# Substitutions in a minibinder against a plant NAD-binding domain

The target is a 3-hydroxyacyl-CoA dehydrogenase NAD binding domain-containing protein from the Pentapetalae, a group of flowering plants. The sequence used here may be just one domain of it.

Target sequence: MAEIKRIGVVGGGQMGSGIAQIAAVNGFEVWIHDSDSEALSRAKTSISSGIQNLVSKRKLTSGEGVEAVNSITYALSLEDFCSVDIVIEAIVESEDVKKKLFFQLDGIVKSSAILASNTSSISITRLASATKRPTQVNTIVLSSPLQVM

Starting binder, 93 residues in two helices: DEEEKEELIIEYNMQIINLLRIIIELMQEYMRLAKELEEVEAEAAEAEDEEEKEELEEIADELDDDMYDILEEIMKNLKEIMAIVEKKEEVLQ

Structure prediction before any mutation:
Amino acid sequence: MAEIKRIGVVGGGQMGSGIAQIAAVNGFEVWIHDSDSEALSRAKTSISSGIQNLVSKRKLTSGEGVEAVNSITYALSLEDFCSVDIVIEAIVESEDVKKKLFFQLDGIVKSSAILASNTSSISITRLASATKRPTQVNTIVLSSPLQVM
Amino acid sequence: DEEEKEELIIEYNMQIINLLRIIIELMQEYMRLAKELEEVEAEAAEAEDEEEKEELEEIADELDDDMYDILEEIMKNLKEIMAIVEKKEEVLQ
Repeated sequence: MAEIKRIGVVGGGQMGSGIAQIAAVNGFEVWIHDSDSEALSRAKTSISSGIQNLVSKRKLTSGEGVEAVNSITYALSLEDFCSVDIVIEAIVESEDVKKKLFFQLDGIVKSSAILASNTSSISITRLASATKRPTQVNTIVLSSPLQVM
Repeated sequence: DEEEKEELIIEYNMQIINLLRIIIELMQEYMRLAKELEEVEAEAAEAEDEEEKEELEEIADELDDDMYDILEEIMKNLKEIMAIVEKKEEVLQ
């Protein structure tokens, strides 16, 4: 049975674009979302250029570059993350914005999905109530201080 | 038995948490280098001395390479997480 590995990235900035690029190069299916459509457009340009650079440096064949580019979906809605296996939050917004994002994602993603964030807003115990088997709780939220200033 | 399964699931979850912590540390380092790169590129753009400009551009190239290496390390840790998730799912079947 083929295992499909799907990564959701929130944030079209430099970090999110970098993560989306390397994941696509490594054979993952990638969804990247930003609420700012201009940021998402810039991410598309940046990722395409980065993959082309890897091809020109012969770190990828031309065919591998095309496959990587085609494995990325530039998602206009977080609803497109419904099937991802892990979400990586790469936004530079406030803790409050990150908490709202993860509340939305928790209502969208499948119960086995991992949400990777430096916010403390999502409780693992809530996810246990969503499964018929208590040992199937998979969502993990990490808290760490983020120094942006 | 059910108790052994629960212990194994707990251990797998702890391994995943440790890998996610490493990824977050790598993301923080990536952002630090990205800020340094931006500063070096701005300085190179304003440099009037051609030799100084070339040195700054070499530093920028090194920062780009280091940043890419961090992304590869992030991906290595993500692959490990996915392997552990697969093992977890086998236990839960």

The site on the target spans a helical stretch from Q14 to N26, the adjoining loop residue F28, strand residues such as K5, I88 and I114, and a region around N118, T135 and N138. All structures and changes in binding described here come from computation, not experiment. Each step alters the binder and is compared with the reference, the best design up to that point.

## Step 1: L20M, Y30F, L71E and M75Q

In the starting design, L20 rests on target I140 and L142, and Y30 on target Q14 and M15. L71 covers target G18, I19 and I22, while M75 lies against target I22, A23, N26 and F28. The substitutions are predicted to destabilize the complex severely. No reliable binding arrangement emerges. Placing a charge and an amide against a largely nonpolar surface is a plausible cause, since they would shed water with little in return.

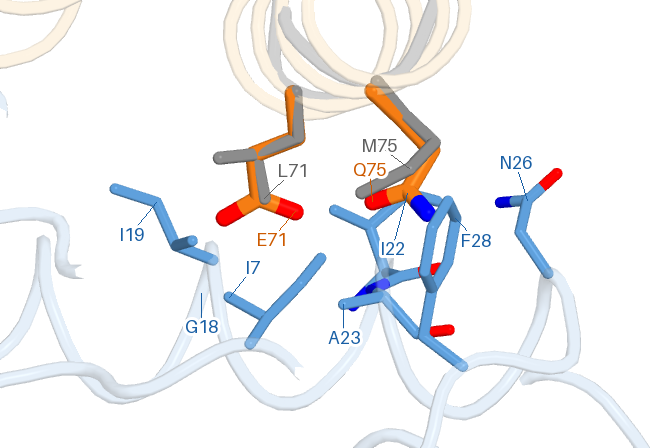
M75Q and L71E laid onto the earlier pose near target I19, I22 and F28, with old side chains gray, new ones orange and target residues blue. Only one of the repeated predictions is pictured each time, with dashes for its possible hydrogen bonds; some don't hold up in repeat predictions, and the text doesn't count them.

## Step 2: I17V, L20F, Y68F and L92F

I17 and L20 both meet target I140, Y68 leans on target I22 and L54, and L92 touches target T135. The modelled interface deteriorates. The binder moves, bringing V17 to target L142 and F20 to target A116 and V141. F68 adds target K59 to its neighbours, and F92 finds no lasting partner. Although binder D65 gains a salt bridge to target K59, binder M27 leaves target I88 and A90, a loss that may outweigh the gains.

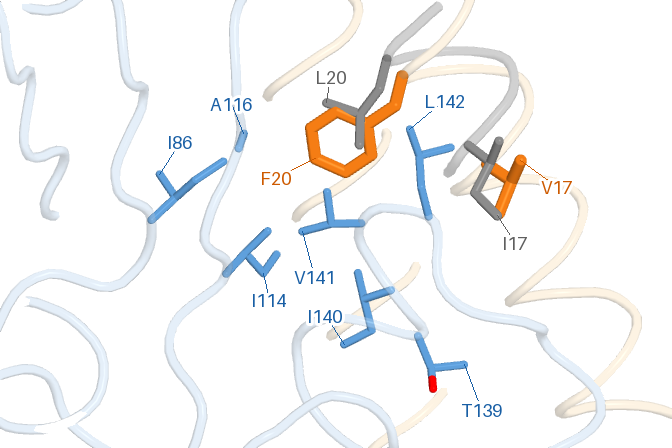
L20F and I17V beside target A116, I140, V141 and L142.

## Step 3: L71E, L78I and K79E

L71 lies on the target helix, L78 touches target I88, and K79 hydrogen-bonds to target N26 while lying along F28. This combination is predicted to be highly damaging, and the binder cannot be placed with confidence. L71E, shared with step 1, is a suspect, but K79E also removes a hydrogen-bond donor.

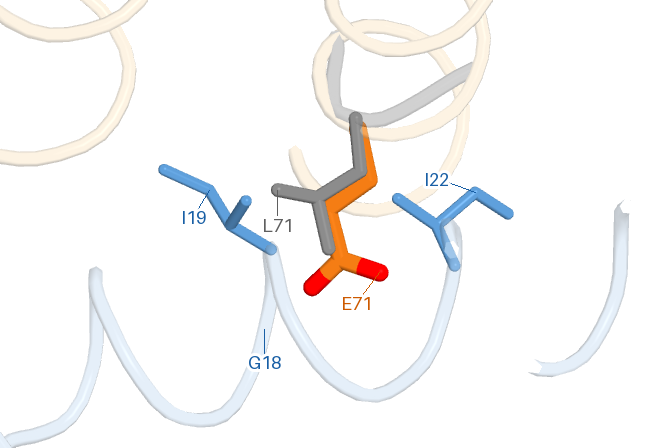
L71E laid onto the earlier pose beside target G18, I19 and I22.

## Step 4: I16K, I17F, Y68S and V85S

I16 and I17 contact target I140, Y68 contacts target I22 and L54, and V85 grazes target I114. The variant underperforms badly in silico. With no dependable model of the complex, the effects of the added charge, the bulky ring and the small serines cannot be separated.

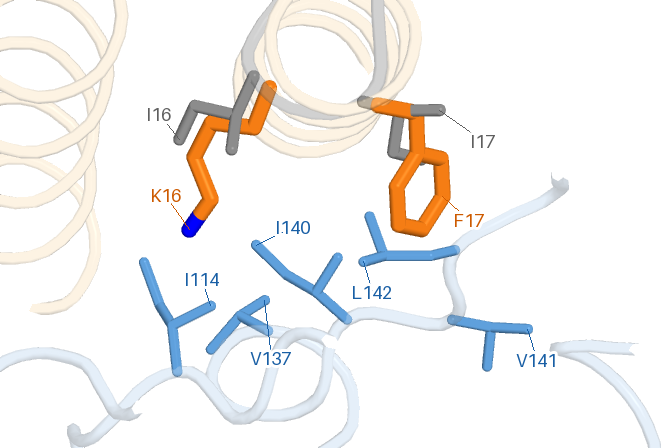
I17F and I16K near target I140, V141 and L142.

## Step 5: E7A, I17D and Y30F

E7 has no persistent partner, I17 sits on target I140, and Y30 meets target Q14 and M15. Together these substitutions are predicted to stabilize the complex, and the variant becomes the reference. D17 hydrogen-bonds to target N138, F30 stays on target M15, and A7 remains out of contact. Aspartate may suit the polar amide of N138, while phenylalanine keeps a ring against methionine. Y30F also appeared in step 1, so a substitution in a losing set need not be at fault.

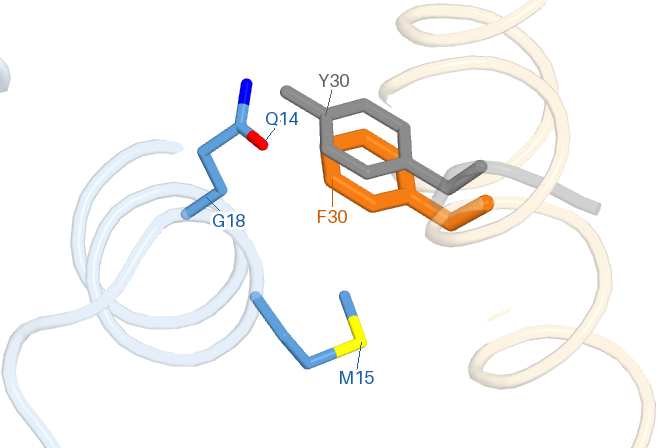
Y30F beside target Q14, M15 and G18.

## Step 6: I9A, Y68Q, K88L and E89L

I9 brushes target T135, whose backbone accepts a hydrogen bond from binder K88. Y68 rests on target I22 and L54, and E89 lightly touches target S112. The set is predicted to be harmful. In the altered pose, A9 is out of contact, Q68 only skims target I22, L88 skims target L127, and L89 settles on S112. A leucine side chain cannot replace the lysine's hydrogen bond, which may account for part of the loss.

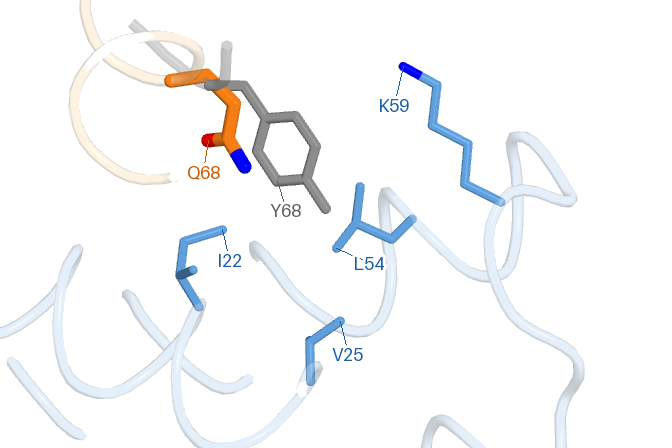
Y68Q near target I22, V25, L54 and K59.

## Step 7: D65E and E72F

D65 makes glancing contact with target K57 and K59, as E72 does with target I22. The modelled interface deteriorates sharply. E65 drifts from the lysines, and F72 engages I22 no more closely than glutamate did. Such small contact changes do not explain so large an effect.

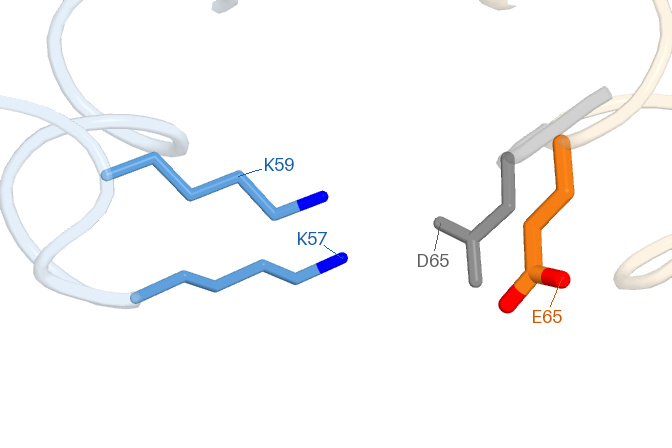
D65E near target K57 and K59.

## Step 8: D17V and Y68W

D17 hydrogen-bonds to target N138, and Y68 lies against target I22 and L54. This pair is predicted to destabilize the complex greatly. The binder repositions, with V17 and I16 on target I140 and W68 retaining the tyrosine's partners. The added nonpolar contact apparently does not make up for the lost hydrogen bond, though the larger ring could also contribute.

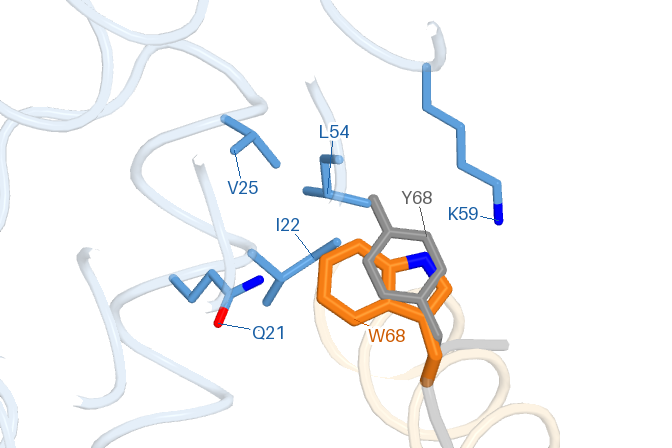
Y68W among target Q21, I22, V25, L54 and K59.

## Step 9: D17E, Y68F and L71I

D17 bonds to target N138, Y68 touches target I22 and L54, and L71 covers target G18 and I22. Each replacement is chemically conservative. In silico, the variant underperforms by a wide margin and yields no trustworthy pose. Shape may matter as much as chemical class, because glutamate reaches farther than aspartate and isoleucine branches closer to the backbone than leucine.

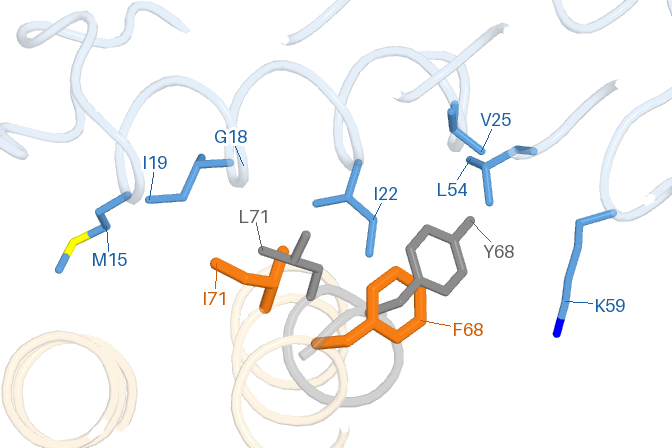
L71I and Y68F near target G18, I19, I22 and L54.

## Step 10: D65S and Y68N

D65 lies at the fringe of target K57 and K59, and Y68 bears on target I22 and L54. The change is predicted to be damaging. Neither new side chain holds on to the target, although binder E72 moves onto I22. Removing a negative charge near the lysines may contribute, and the ring's contacts go without an evident gain to offset them.

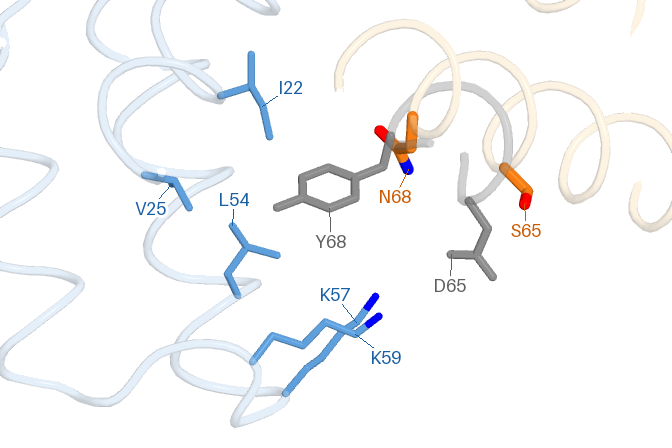
Y68N and D65S near target I22, L54, K57 and K59.

## Step 11: L20V, F30L and M75E

L20 touches target I140, F30 touches target M15, and M75 spans target I22, A23, N26 and F28. These substitutions are predicted to be very harmful, leaving the binder's placement uncertain. As in step 1, a polar side chain replaces M75, suggesting that this patch favors a nonpolar partner. The smaller residues at 20 and 30 may add to the cost.

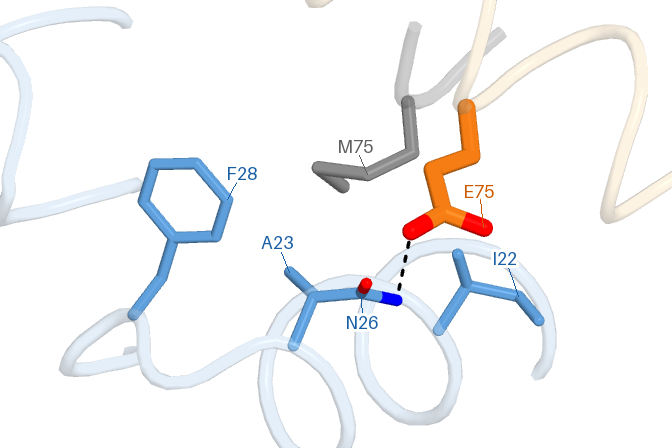
M75E beside target I22, A23, N26 and F28.

## Step 12: I16A, D64E, E72G and K88G

I16 rests on target N138, D64 grazes target N53 and K57, E72 grazes target I22, and K88 bonds to the backbone of target T135. A large deterioration of the modelled interface follows. The binder resettles with M82 on target F28. E64 and G88 are disengaged, while A16 only brushes target L142 and G72 target I22. Besides removing the lysine's bond, the glycines may loosen the binder's second helix.

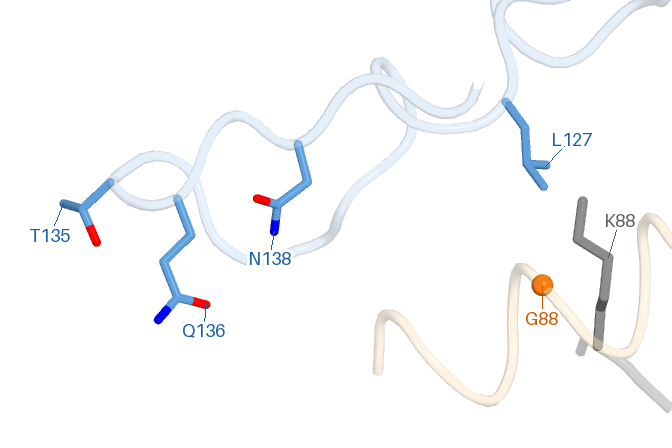
K88G near target L127, T135, Q136 and N138.

## Step 13: E72A and K79M

E72 is in light contact with target I22, and K79 both hydrogen-bonds to target N26 and lies along F28. The variant underperforms in silico. A72 still skims I22, and M79 keeps F28 but loses N26. Methionine can mimic lysine's hydrocarbon stem but not its amino group, so the missing bond is the likeliest explanation.

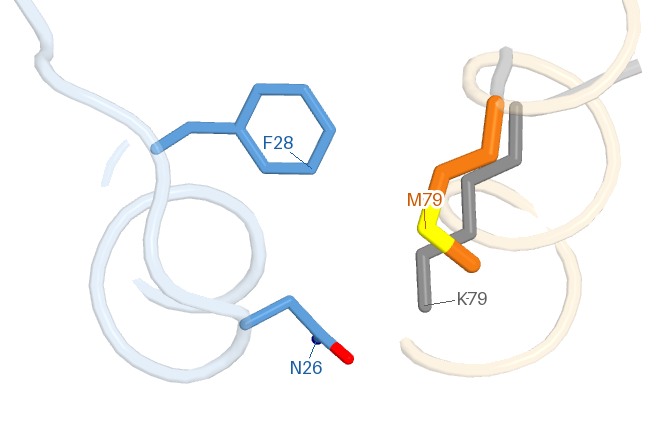
K79M beside target N26 and F28.

## Step 14: I24L and L71R

I24 sits against target S117 and N118, and L71 against target G18 and I22. The pair is predicted to destabilize the complex markedly, and no convincing pose is found. Glutamate, isoleucine and now arginine at 71 have all accompanied this result. Leucine may fit particularly well over the target's glycine, although it is never replaced alone.

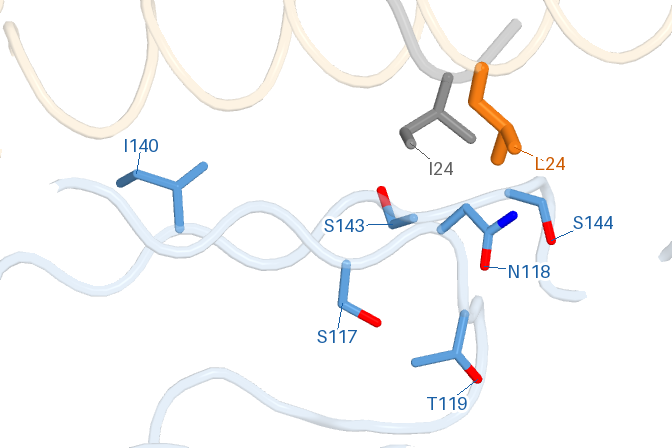
I24L near target S117, N118 and T119.

## Step 15: R21A, Y68K and V85T

R21 has no regular partner, Y68 contacts target I22 and L54, and V85 nestles against target I4 and I114. The predicted effect is strongly damaging. A21 and K68 make no sustained contact, and T85 only skims target A2 and I4. Threonine brings a hydroxyl to a nonpolar spot, and K68 may be repelled by nearby target K59.

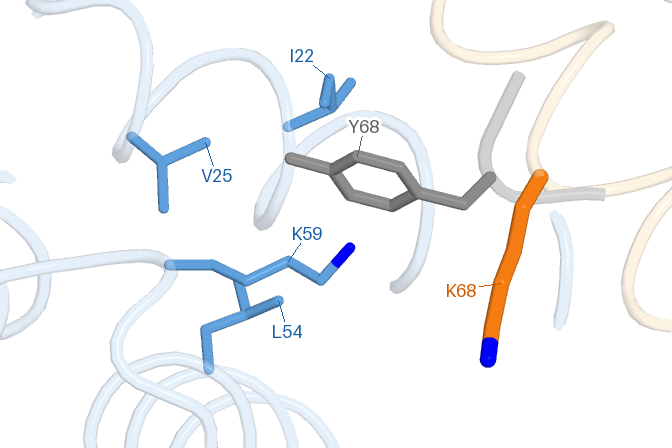
Y68K near target I22, V25, L54 and K59.

## Step 16: I24A and M31Q

I24 meets target S117 and N118, and M31 lies on target M15. The modelled interface improves, making this the new reference. A24 keeps N118 and Q31 keeps M15, while the binder adjusts so that its L20 reaches target I114. A smaller side chain facing the polar loop may allow a better seating, though the share due to M31Q is unknown.

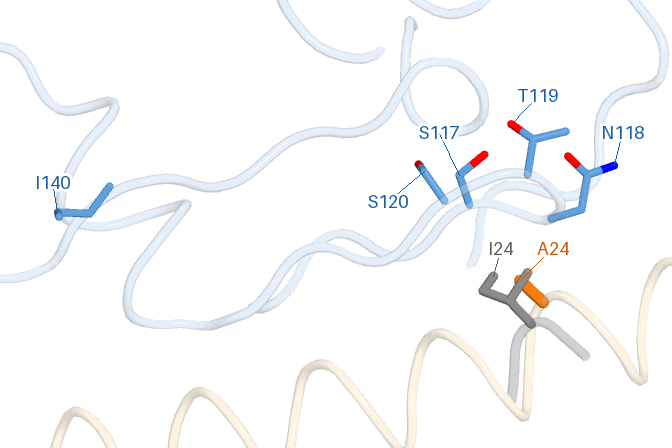
I24A beside target S117, N118, T119 and S120.

## Step 17: D17T, Q31F and E89S

In the current reference, D17 hydrogen-bonds to target S123, Q31 touches target M15, and E89 brushes target S112. This variant falls far short of the reference in silico. T17 and S89 lose contact, while F31 remains on M15. As in step 8, the aspartate's hydrogen bond disappears, which may matter more than anything the ring adds.

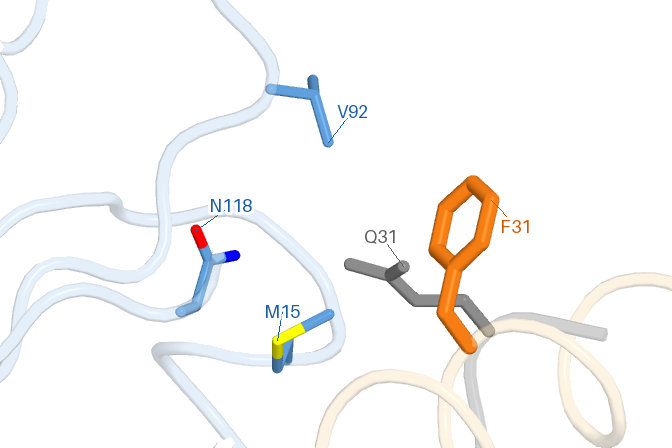
Q31F near target M15, V92 and N118.

## Step 18: L37Q, E41R, Y68E and E86D

L37 grazes target Q14, E41 has no stable partner, Y68 rests on target I22 and L54, and E86 lies near the similarly charged target E3. The combination is predicted to be advantageous and is carried forward. With the binder reseated, Q37 hydrogen-bonds to Q14 and D86 forms a salt bridge with target K5. R41 and E68 hold no contact. Binder E72 moves onto I22, and binder M27 leaves target I19.

Exchanging a repulsion for an attraction and adding a hydrogen bond probably account for the gain. Y68 proves dispensable here, even though every earlier variant replacing it underperformed.

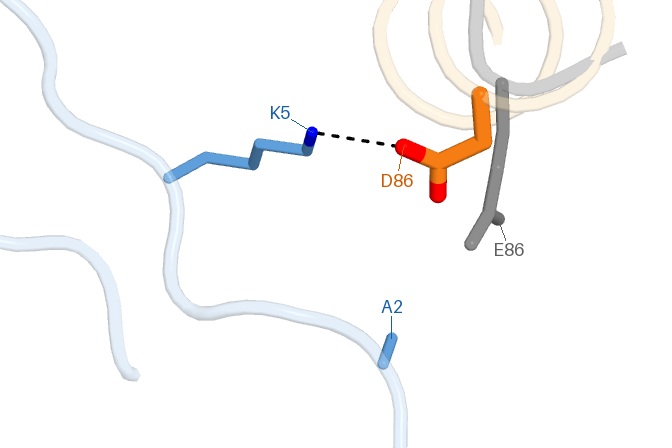
E86D beside target A2 and K5.

## The resulting design

The best design comes from step 18 and carries E7A, I17D, I24A, Y30F, M31Q, L37Q, E41R, Y68E and E86D. It is predicted to bind far better than the starting design, with a confidently modelled interface.

Final sequence: DEEEKEALIIEYNMQIDNLLRIIAELMQEFQRLAKEQEEVRAEAAEAEDEEEKEELEEIADELDDDMEDILEEIMKNLKEIMAIVDKKEEVLQ

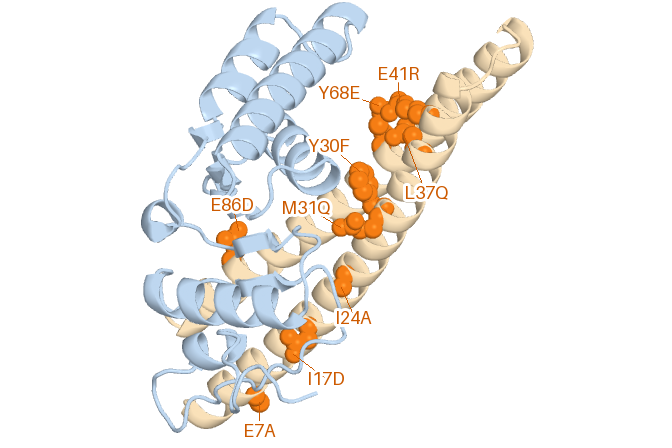
The final complex, with the target pale blue, the binder pale orange and side chains that differ from the start as orange spheres.

## What the predictions favor

The predictions favor a nonpolar core on the target's helix and neighbouring strands. Binder L71 covers target G18, I19 and I22, and binder M75 spans target I22 to F28. Binder M27 reaches target M15, I88 and A90, supported by F30 and Q31 on target M15, L20 on target I114, and M82 on target F28 and I86. A small residue at binder position 24 appears to suit the loop at target N118.

Around this core, the models favor matched polar groups: binder Q37 with target Q14, binder K79 with target N26, and binder D86 with target K5. Aspartate is also favored at binder position 17, although it is not among the final interface contacts.

The substitutions to avoid are charged or polar residues at 71 and 75, loss of the donor at 79, and probably glycine within the helices. Extra aromatic bulk brings no evident predicted benefit. Because the substitutions always come in groups, each of these preferences remains an inference.